# Designing an antibody against an ArsR-type helix-turn-helix domain

An arginine stands out on one helix of this bacterial HTH ArsR-type domain, followed directly by a second arginine and a glutamate. The binder is an antibody Fv. All structures and outcomes here are computed, not measured.

Target: MSTRQPASQLLDAGDPVLGEATALLKAMANENRLRILCLLNGTELSVSELNAKLSLSQSALSQHLAILRREGMVTTRRSSQTIYYSLQGEHAKRIIDALAKLYLA

Starting design: VH: EVQLVESGGGLVQPGRSLKLSCLASGSTSDLFGMKWIRQAPGKGLEWVASIDDDGDDTYYADTVKGRFTISRDNARNTLYLQMTSLRSEDTALYYCAADEFDRYGGIKEFWGPGTVVTVSS VL: EIVLTQSPTTMAASPGEKVTLNCLASSSVRVITWYQQKSGASPKLWIYGTSNLASGVPNRFSGSGSGTSYSLAISSMEAEDVATYYCLHKSIGSPSTFGAGTKLELK

Folding the sequences together gives this model.
Amino acid sequence: MSTRQPASQLLDAGDPVLGEATALLKAMANENRLRILCLLNGTELSVSELNAKLSLSQSALSQHLAILRREGMVTTRRSSQTIYYSLQGEHAKRIIDALAKLYLA
Amino acid sequence: EVQLVESGGGLVQPGRSLKLSCLASGSTSDLFGMKWIRQAPGKGLEWVASIDDDGDDTYYADTVKGRFTISRDNARNTLYLQMTSLRSEDTALYYCAADEFDRYGGIKEFWGPGTVVTVSS
Amino acid sequence: EIVLTQSPTTMAASPGEKVTLNCLASSSVRVITWYQQKSGASPKLWIYGTSNLASGVPNRFSGSGSGTSYSLAISSMEAEDVATYYCLHKSIGSPSTFGAGTKLELK
């Protein structure tokens, strides 16, 4: 029982896994980036649609999106002249679900 | 357009110190992800050190940790690499690189031409 | 520390051929970056965030992968694609690591 706890499993996995987990948390540890990830959960949005929902300067939004793309948390799809963003993988969704459980239950 | 120019390379004896500089010119207010990469003659790329966007956190390759120090002077638009206890295996062309966000959430990366460091008796 | 193993070490391809370059990580990672370096020139960012083409990179290039296995593909080899390609593991707040490179030549 206690030897199979998630925390013990994470420590037993070693430094490479802890490093990747830390990088994931650091990429999400910004209020605007967390908002972007929440907005993209289960959908895709253009840069214009994200900007309309976030009240950020275009420069600030572009910076956060570039960080998320570089960290492999979002992906893009081009349709004609529009770039759409969506979540990449399951990591952001799972962390958002955990945060929602912590603060809204 | 951003241009990066490295300087401070040269021939030095083992055990000595050398300080490299990388001057950024152009529209530099949006630069982040500044780093030093080296390439020994005929060899591949080796990441050496990097500094985050704010200059608060620094990261080093194990091969240089404790001997090299990366730092940034935003007022002078200059990135530095202070190298101490130099060894023959530090001989390489040292590149400076930095990132700029484009307006669509993409990244442009700029590289200098590099500065040569030769550590030899 | 993450070690990146690139294969093959050297590859030759004829114009029009499909090319696939591999990058194997020693443990699972979320993202791989690719660089192109032509002889005598500084490296160029080629693909970041695993699959995003850098500005100016032709659409014949693509990046893919997950976990420990990543690749850079060229759908149709062209002469200007002759270069050495490096993969890089780069994460926010952590050290970076390059692979040893794959030299792509024209057959």

Numbering is sequential along each chain, not an antibody scheme. Binder residues are marked VH or VL; all others are the target's. Each variant is compared with the baseline, the best design so far.

## Valine in place of VH Gly106

The starting design has no reliable pose, so this CDR-H3 glycine has no known partners. Does the substitution reduce affinity?

Prediction: Yes, it does. The pose remains uncertain, leaving no contacts to explain why.

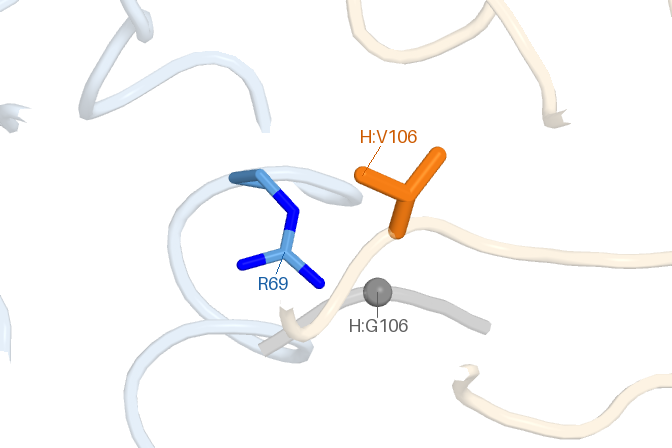
Valine in place of VH Gly106 near Arg69, with the old side chain gray, the new orange and target residues blue. Only one of the repeated predictions is pictured each time, with dashes for its possible hydrogen bonds; the text counts only contacts that most of the models share.

## Glutamate in place of VH Arg103

Consider reversing this CDR-H3 charge, also without known partners. Does it raise, lower or preserve binding?

Prediction: It lowers binding. Again, no dependable pose offers a reason.

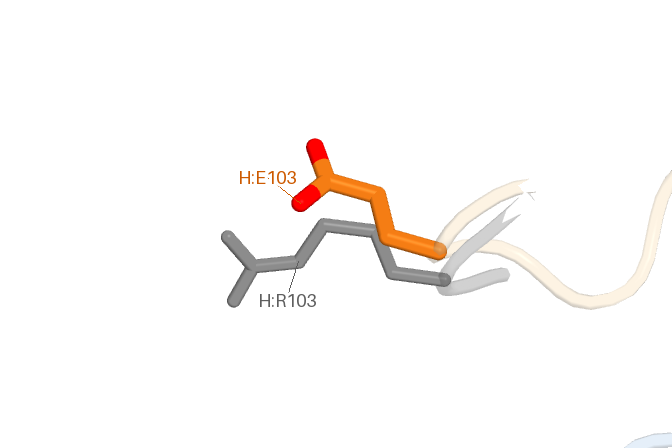
Glutamate in place of VH Arg103, with the old binder laid onto the new pose and no target residue near enough to draw.

## Threonine in place of VH Phe101

This CDR-H3 ring has no established contacts. Will the target be bound less tightly without it?

Prediction: No, far more tightly. A credible pose emerges, with threonine against Ser62 and Gln63. A small polar side chain probably fits this helix face where a ring cannot. This becomes the baseline.

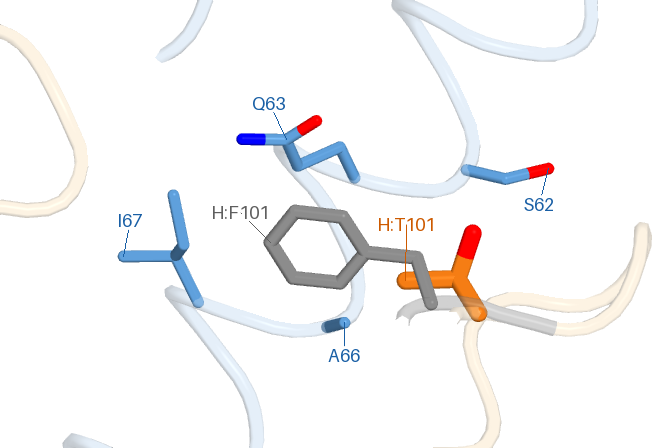
Threonine in place of VH Phe101, beside Ser62, Gln63, Ala66 and Ile67.

## Tyrosine in place of VL Lys90

This CDR-L3 lysine rests against the similarly charged Arg70. Does replacing it reduce affinity?

Prediction: No, affinity barely changes. Tyrosine removes the charge pairing and touches Arg70 and Glu71, but VL Ile92 loses Ala23. The baseline stays.

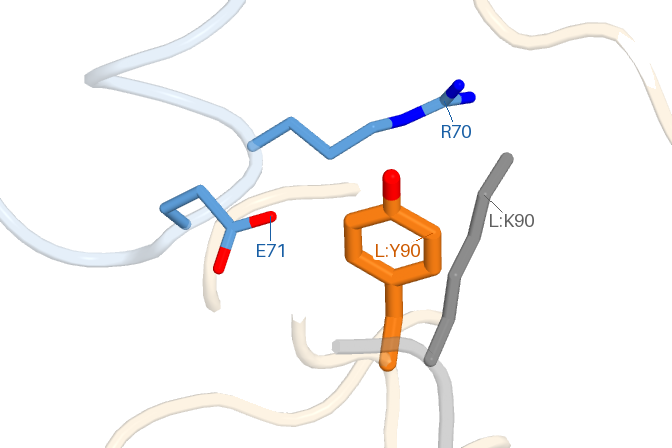
Tyrosine in place of VL Lys90, beside Arg70 and Glu71.

## Glutamate in place of VH Gly105, threonine in place of VL Ser27, glycine in place of VL Ser91

The VH Gly105 backbone hydrogen-bonds to Arg69, VL Ser27 touches Pro16, and VL Ser91 grazes Glu20, Ala23 and Glu71. Do these substitutions raise, lower or preserve binding?

Prediction: They lower it sharply, and the pose becomes unreliable. Crowding at VH 105 is plausible, but no substitution is isolated.

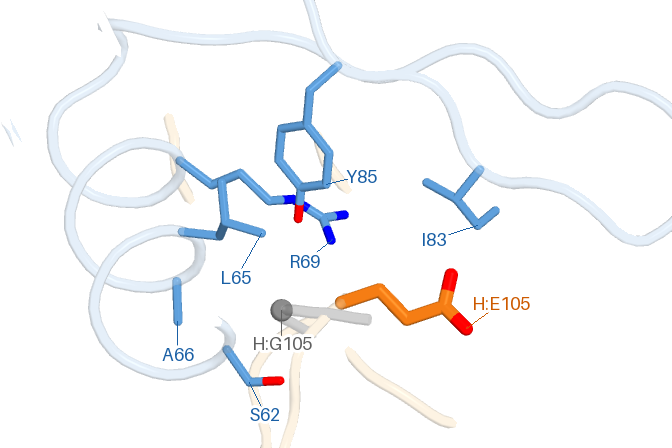
Glutamate in place of VH Gly105, laid onto the earlier pose near Ser62, Ala66 and Arg69.

## Glutamates in place of VH Phe32 and Arg103, leucine in place of VL Ile92

VH Phe32 touches Gln63. VH Arg103 contacts Gln58 and, through a backbone hydrogen bond, Ser62. VL Ile92 lies against Ala23, Lys26, Ala27 and Glu71. Will the target be bound less tightly?

Prediction: Yes, much less, with no trustworthy pose. The glutamates seem likelier culprits than the conservative leucine.

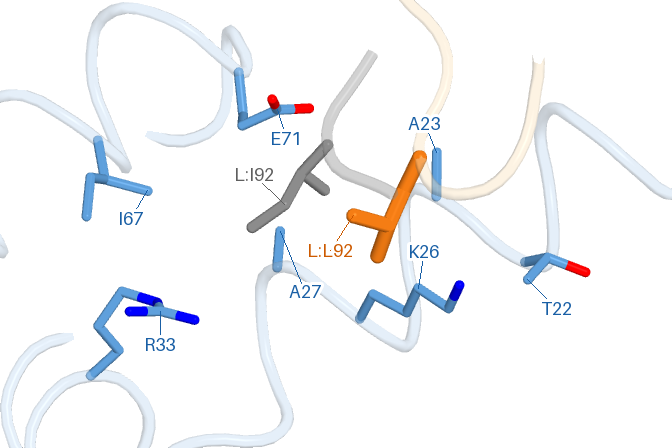
Leucine in place of VL Ile92, laid onto the earlier pose near Ala23, Lys26, Ala27 and Glu71.

## Alanine in place of VL Val31, tyrosine in place of VL Lys90, leucine in place of VL Ile92

The valine touches Glu71, the lysine Arg70, and the isoleucine Ala23, Lys26, Ala27 and Glu71. Does this combination reduce affinity?

Prediction: No, it raises affinity. Tyrosine keeps Arg70, leucine keeps all but Ala23, and alanine only brushes the target. VL Arg30 now reaches Met73 and His91, perhaps because its smaller neighbor makes room. Credit remains shared, and all three enter the baseline.

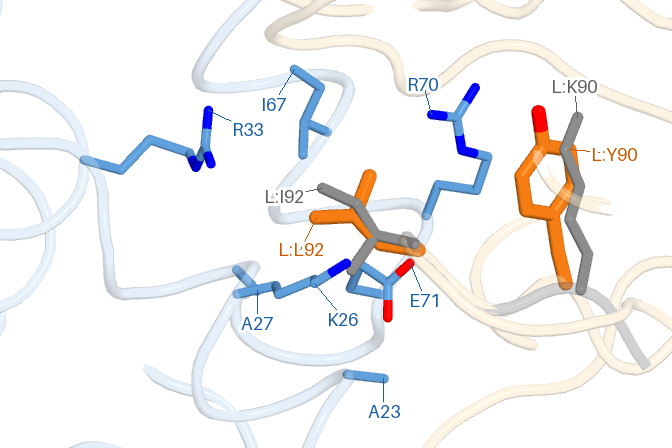
Leucine in place of VL Ile92 and tyrosine in place of VL Lys90, near Lys26, Ala27, Arg70 and Glu71.

## Phenylalanine in place of VH Leu31, tyrosine in place of VL Asn52

The leucine has no lasting contact; the CDR-L2 asparagine hydrogen-bonds to Arg69. Does this pair raise, lower or preserve binding?

Prediction: It roughly preserves it. Phenylalanine finds no partner. Tyrosine lies against Arg69 and Thr76 and bonds to the backbone of Val74 and Thr75, but losses at Lys26 and Met73 may offset this. Neither is kept.

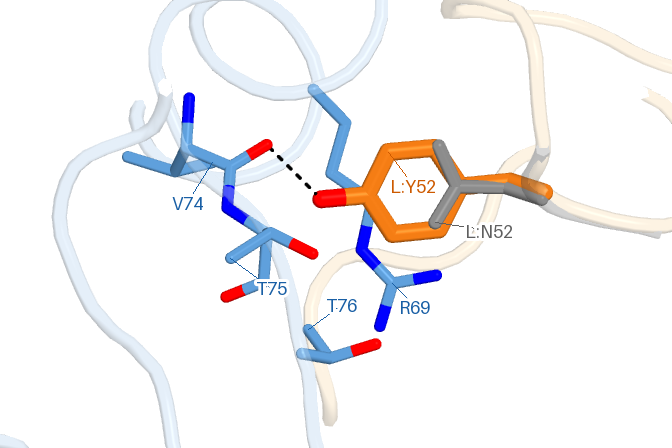
Tyrosine in place of VL Asn52, beside Arg69, Val74, Thr75 and Thr76.

## Tyrosine in place of VH Gly105

This CDR-H3 glycine meets Arg69 through its backbone. Will the target be bound less tightly after the substitution?

Prediction: Yes, far less, and the pose is no longer dependable. The loop probably needs glycine's tiny size or unusual backbone freedom.

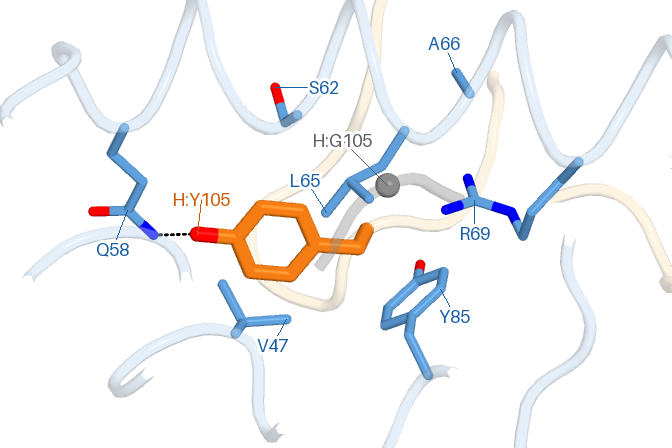
Tyrosine in place of VH Gly105, near Ser62, Leu65, Arg69 and Tyr85.

## Asparagine in place of VH Gly106, tryptophan in place of VL Tyr90

The glycine grazes Arg69, and the tyrosine rests on Arg70. Do these larger residues reduce affinity?

Prediction: No, it stays about level. Asparagine hydrogen-bonds to Arg69 and tryptophan adds Glu71, while VH Arg103 loses Ser62 and VL Tyr48 loses Arg69. The trade seems even, and the baseline stands.

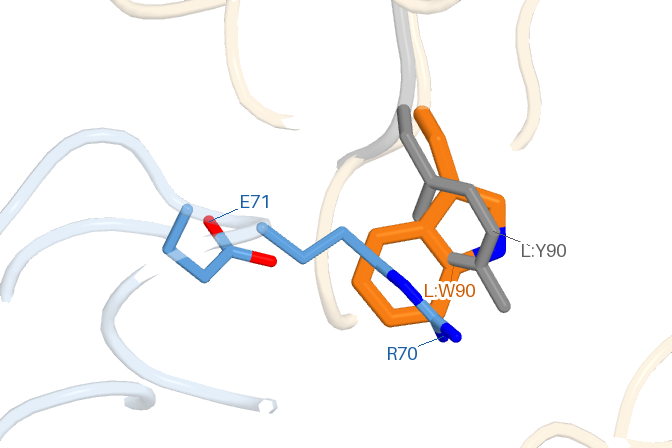
Tryptophan in place of VL Tyr90, beside Arg70 and Glu71.

## Glutamate in place of VH Asp102, lysine in place of VL Arg30

The aspartate's backbone bonds to Ser62. The CDR-L1 arginine forms salt bridges with Glu20 and Glu71 and touches Leu24, Met73 and His91. Do these charge-conserving substitutions raise, lower or preserve binding?

Prediction: They lower it. Glutamate only skims Ser62, and lysine loses the Glu20 salt bridge, Met73 and His91. Arginine's broad tip probably spans both acids better, though either substitution could contribute.

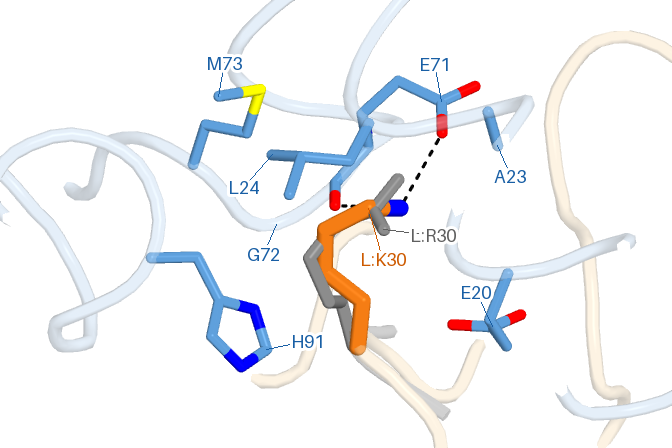
Lysine in place of VL Arg30, near Glu20, Leu24, Glu71, Met73 and His91.

## Aspartate in place of VH Gly55, tyrosine in place of VL Asn52

The CDR-H2 glycine has no steady partner, while the asparagine bonds to Arg69. Will the target be bound less tightly?

Prediction: No, more tightly. The new aspartate and VH Asp52 both pair with Lys26. Tyrosine covers Arg69 and Thr76 and bonds to the Val74 backbone. Its earlier pairing was neutral, suggesting the added charge helps, although aspartate is never tested alone. Both join the baseline.

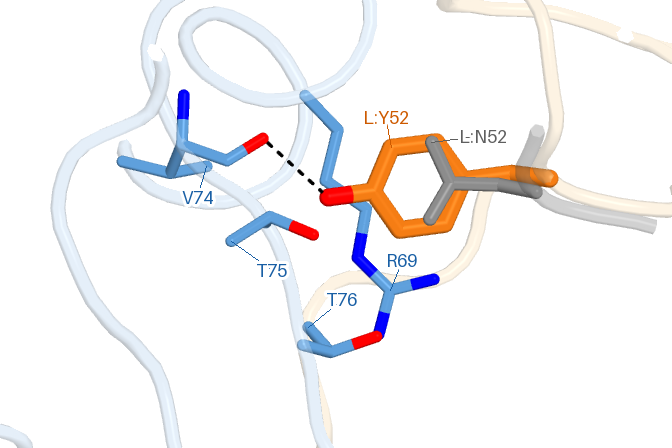
Tyrosine in place of VL Asn52, with Arg69, Val74, Thr75 and Thr76.

## Leucine in place of VH Phe32, aspartate in place of VL Ser28

The CDR-H1 ring touches Gln63, and the serine brushes Glu20. Does the pair reduce affinity?

Prediction: Yes, it does. Both contacts persist, so they explain little. Leucine may fill the space less well, or aspartate may repel Glu20.

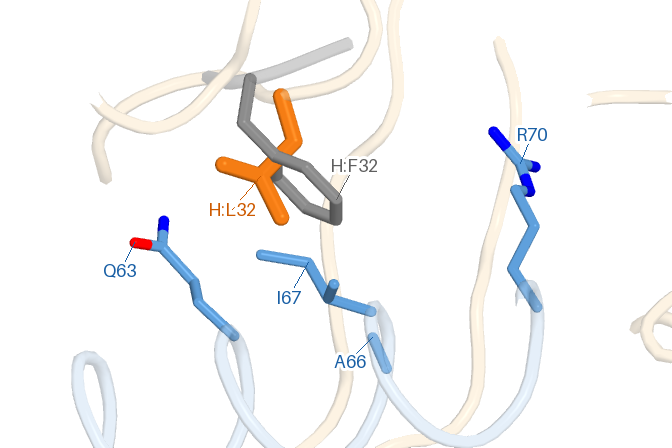
Leucine in place of VH Phe32, near Gln63, Ala66, Ile67 and Arg70.

## Leucine in place of VH Gly105, threonine in place of VL Tyr52, proline in place of VL Gly93

VH Gly105 bonds to Arg69, VL Tyr52 contacts Arg69, Val74 and Thr76, and VL Gly93 grazes Lys26. Do these substitutions raise, lower or preserve binding?

Prediction: They lower it greatly. Leucine retains the backbone bond, but neighboring CDR-H3 residues lose contacts with Gln58, Ser62 and Arg69, suggesting a displaced loop. Threonine keeps only Arg69, and proline touches Thr22. Blame cannot be separated.

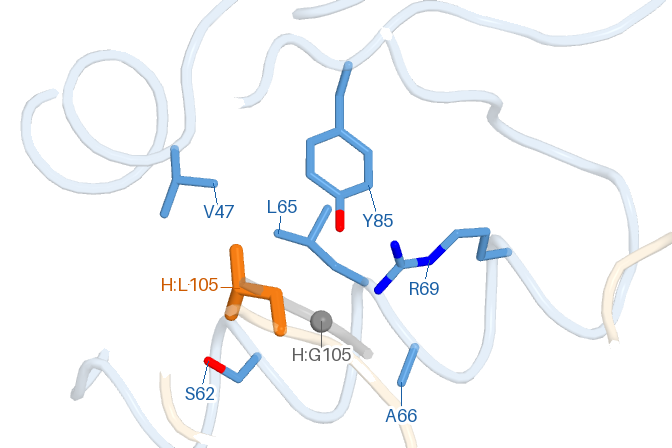
Leucine in place of VH Gly105, near Ser62, Leu65, Arg69 and Tyr85.

## Phenylalanine in place of VL Leu92

The leucine lies against Lys26, Ala27 and Glu71. Will the target be bound less tightly with a ring here?

Prediction: No, about equally. Phenylalanine also reaches Ala23, Arg33 and Ile67, but the backbone bond to Glu71 and the VH salt bridges to Lys26 disappear, perhaps cancelling the gain. Leucine stays.

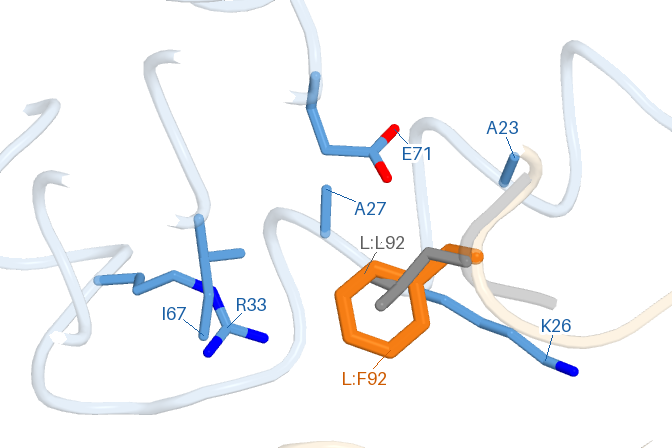
Phenylalanine in place of VL Leu92, among Ala23, Lys26, Ala27, Arg33, Ile67 and Glu71.

## Serine in place of VH Asp30, lysine in place of VL Val29

The aspartate skims Ser59 and Gln63; the valine touches Glu20. Do these substitutions reduce affinity?

Prediction: No, it is essentially unchanged. Serine still brushes Gln63. Lysine pairs with Glu20, but VL Arg30 and VL His89 lose hydrogen bonds there, so it may merely compete with them. Neither is kept.

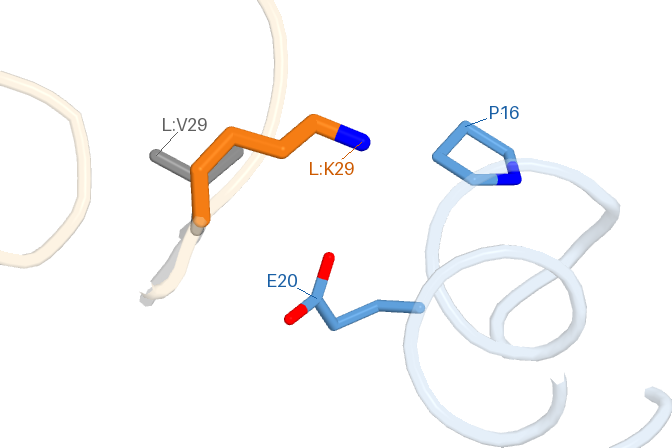
Lysine in place of VL Val29, near Pro16 and Glu20.

## Glutamate in place of VH Asp53, serine in place of VH Gly105

The CDR-H2 aspartate forms a salt bridge with Arg70, and the glycine bonds to Arg69. Do these modest substitutions raise, lower or preserve binding?

Prediction: They lower it severely. Glutamate loses Arg70. Serine keeps the backbone bond and touches Ser62, yet CDR-H3 sheds the same contacts as with leucine. Even a small side chain may disturb this loop, though the lost salt bridge could matter too.

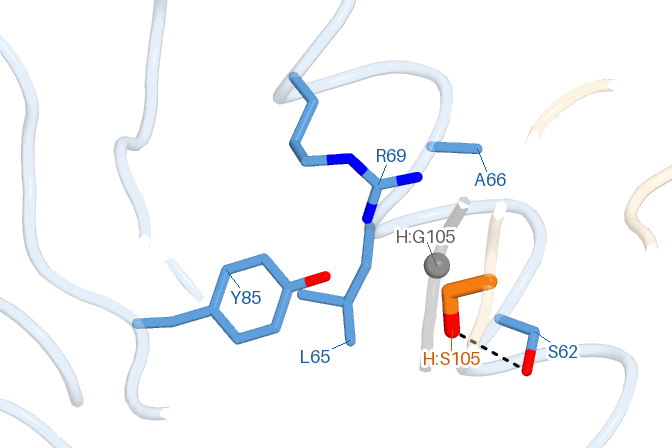
Serine in place of VH Gly105, near Ser62, Ala66 and Arg69.

## What the target wants

The best design adds VH Asp55 and VL Tyr52 to the earlier VH Thr101 and VL Ala31, Tyr90 and Leu92. It has a confidently modelled interface and is predicted to bind far better than the start.

Final design: VH: EVQLVESGGGLVQPGRSLKLSCLASGSTSDLFGMKWIRQAPGKGLEWVASIDDDDDDTYYADTVKGRFTISRDNARNTLYLQMTSLRSEDTALYYCAADETDRYGGIKEFWGPGTVVTVSS VL: EIVLTQSPTTMAASPGEKVTLNCLASSSVRAITWYQQKSGASPKLWIYGTSYLASGVPNRFSGSGSGTSYSLAISSMEAEDVATYYCLHYSLGSPSTFGAGTKLELK

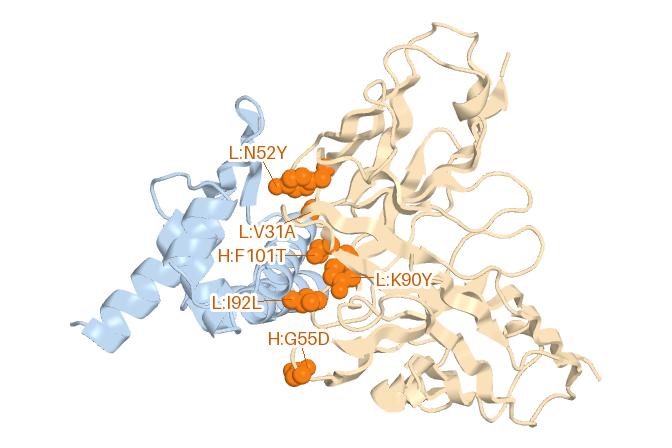
The final complex, target pale blue and binder pale orange, with side chains that differ from the start as orange spheres.

The predictions favor a close CDR-H3 fit along the helix from Ser62 to Arg70, with small threonine at VH 101 and glycine at VH 105. They favor aspartates at VH 52 to 55 and VH 99 facing Lys26, Arg33 and Arg70, and arginine at VL 30 spanning Glu20 and Glu71. Tyrosines at VL 48, 52 and 90 suit Arg69 and Arg70, while VL 92 accepts several hydrophobic side chains.

They disfavor phenylalanine at VH 101 and every tested replacement of VH Gly105. Less certainly, they argue against replacing VH Phe32, VH Arg103 or VL Arg30, or lengthening VH Asp53. Extra contacts bring little predicted benefit when they displace existing ones.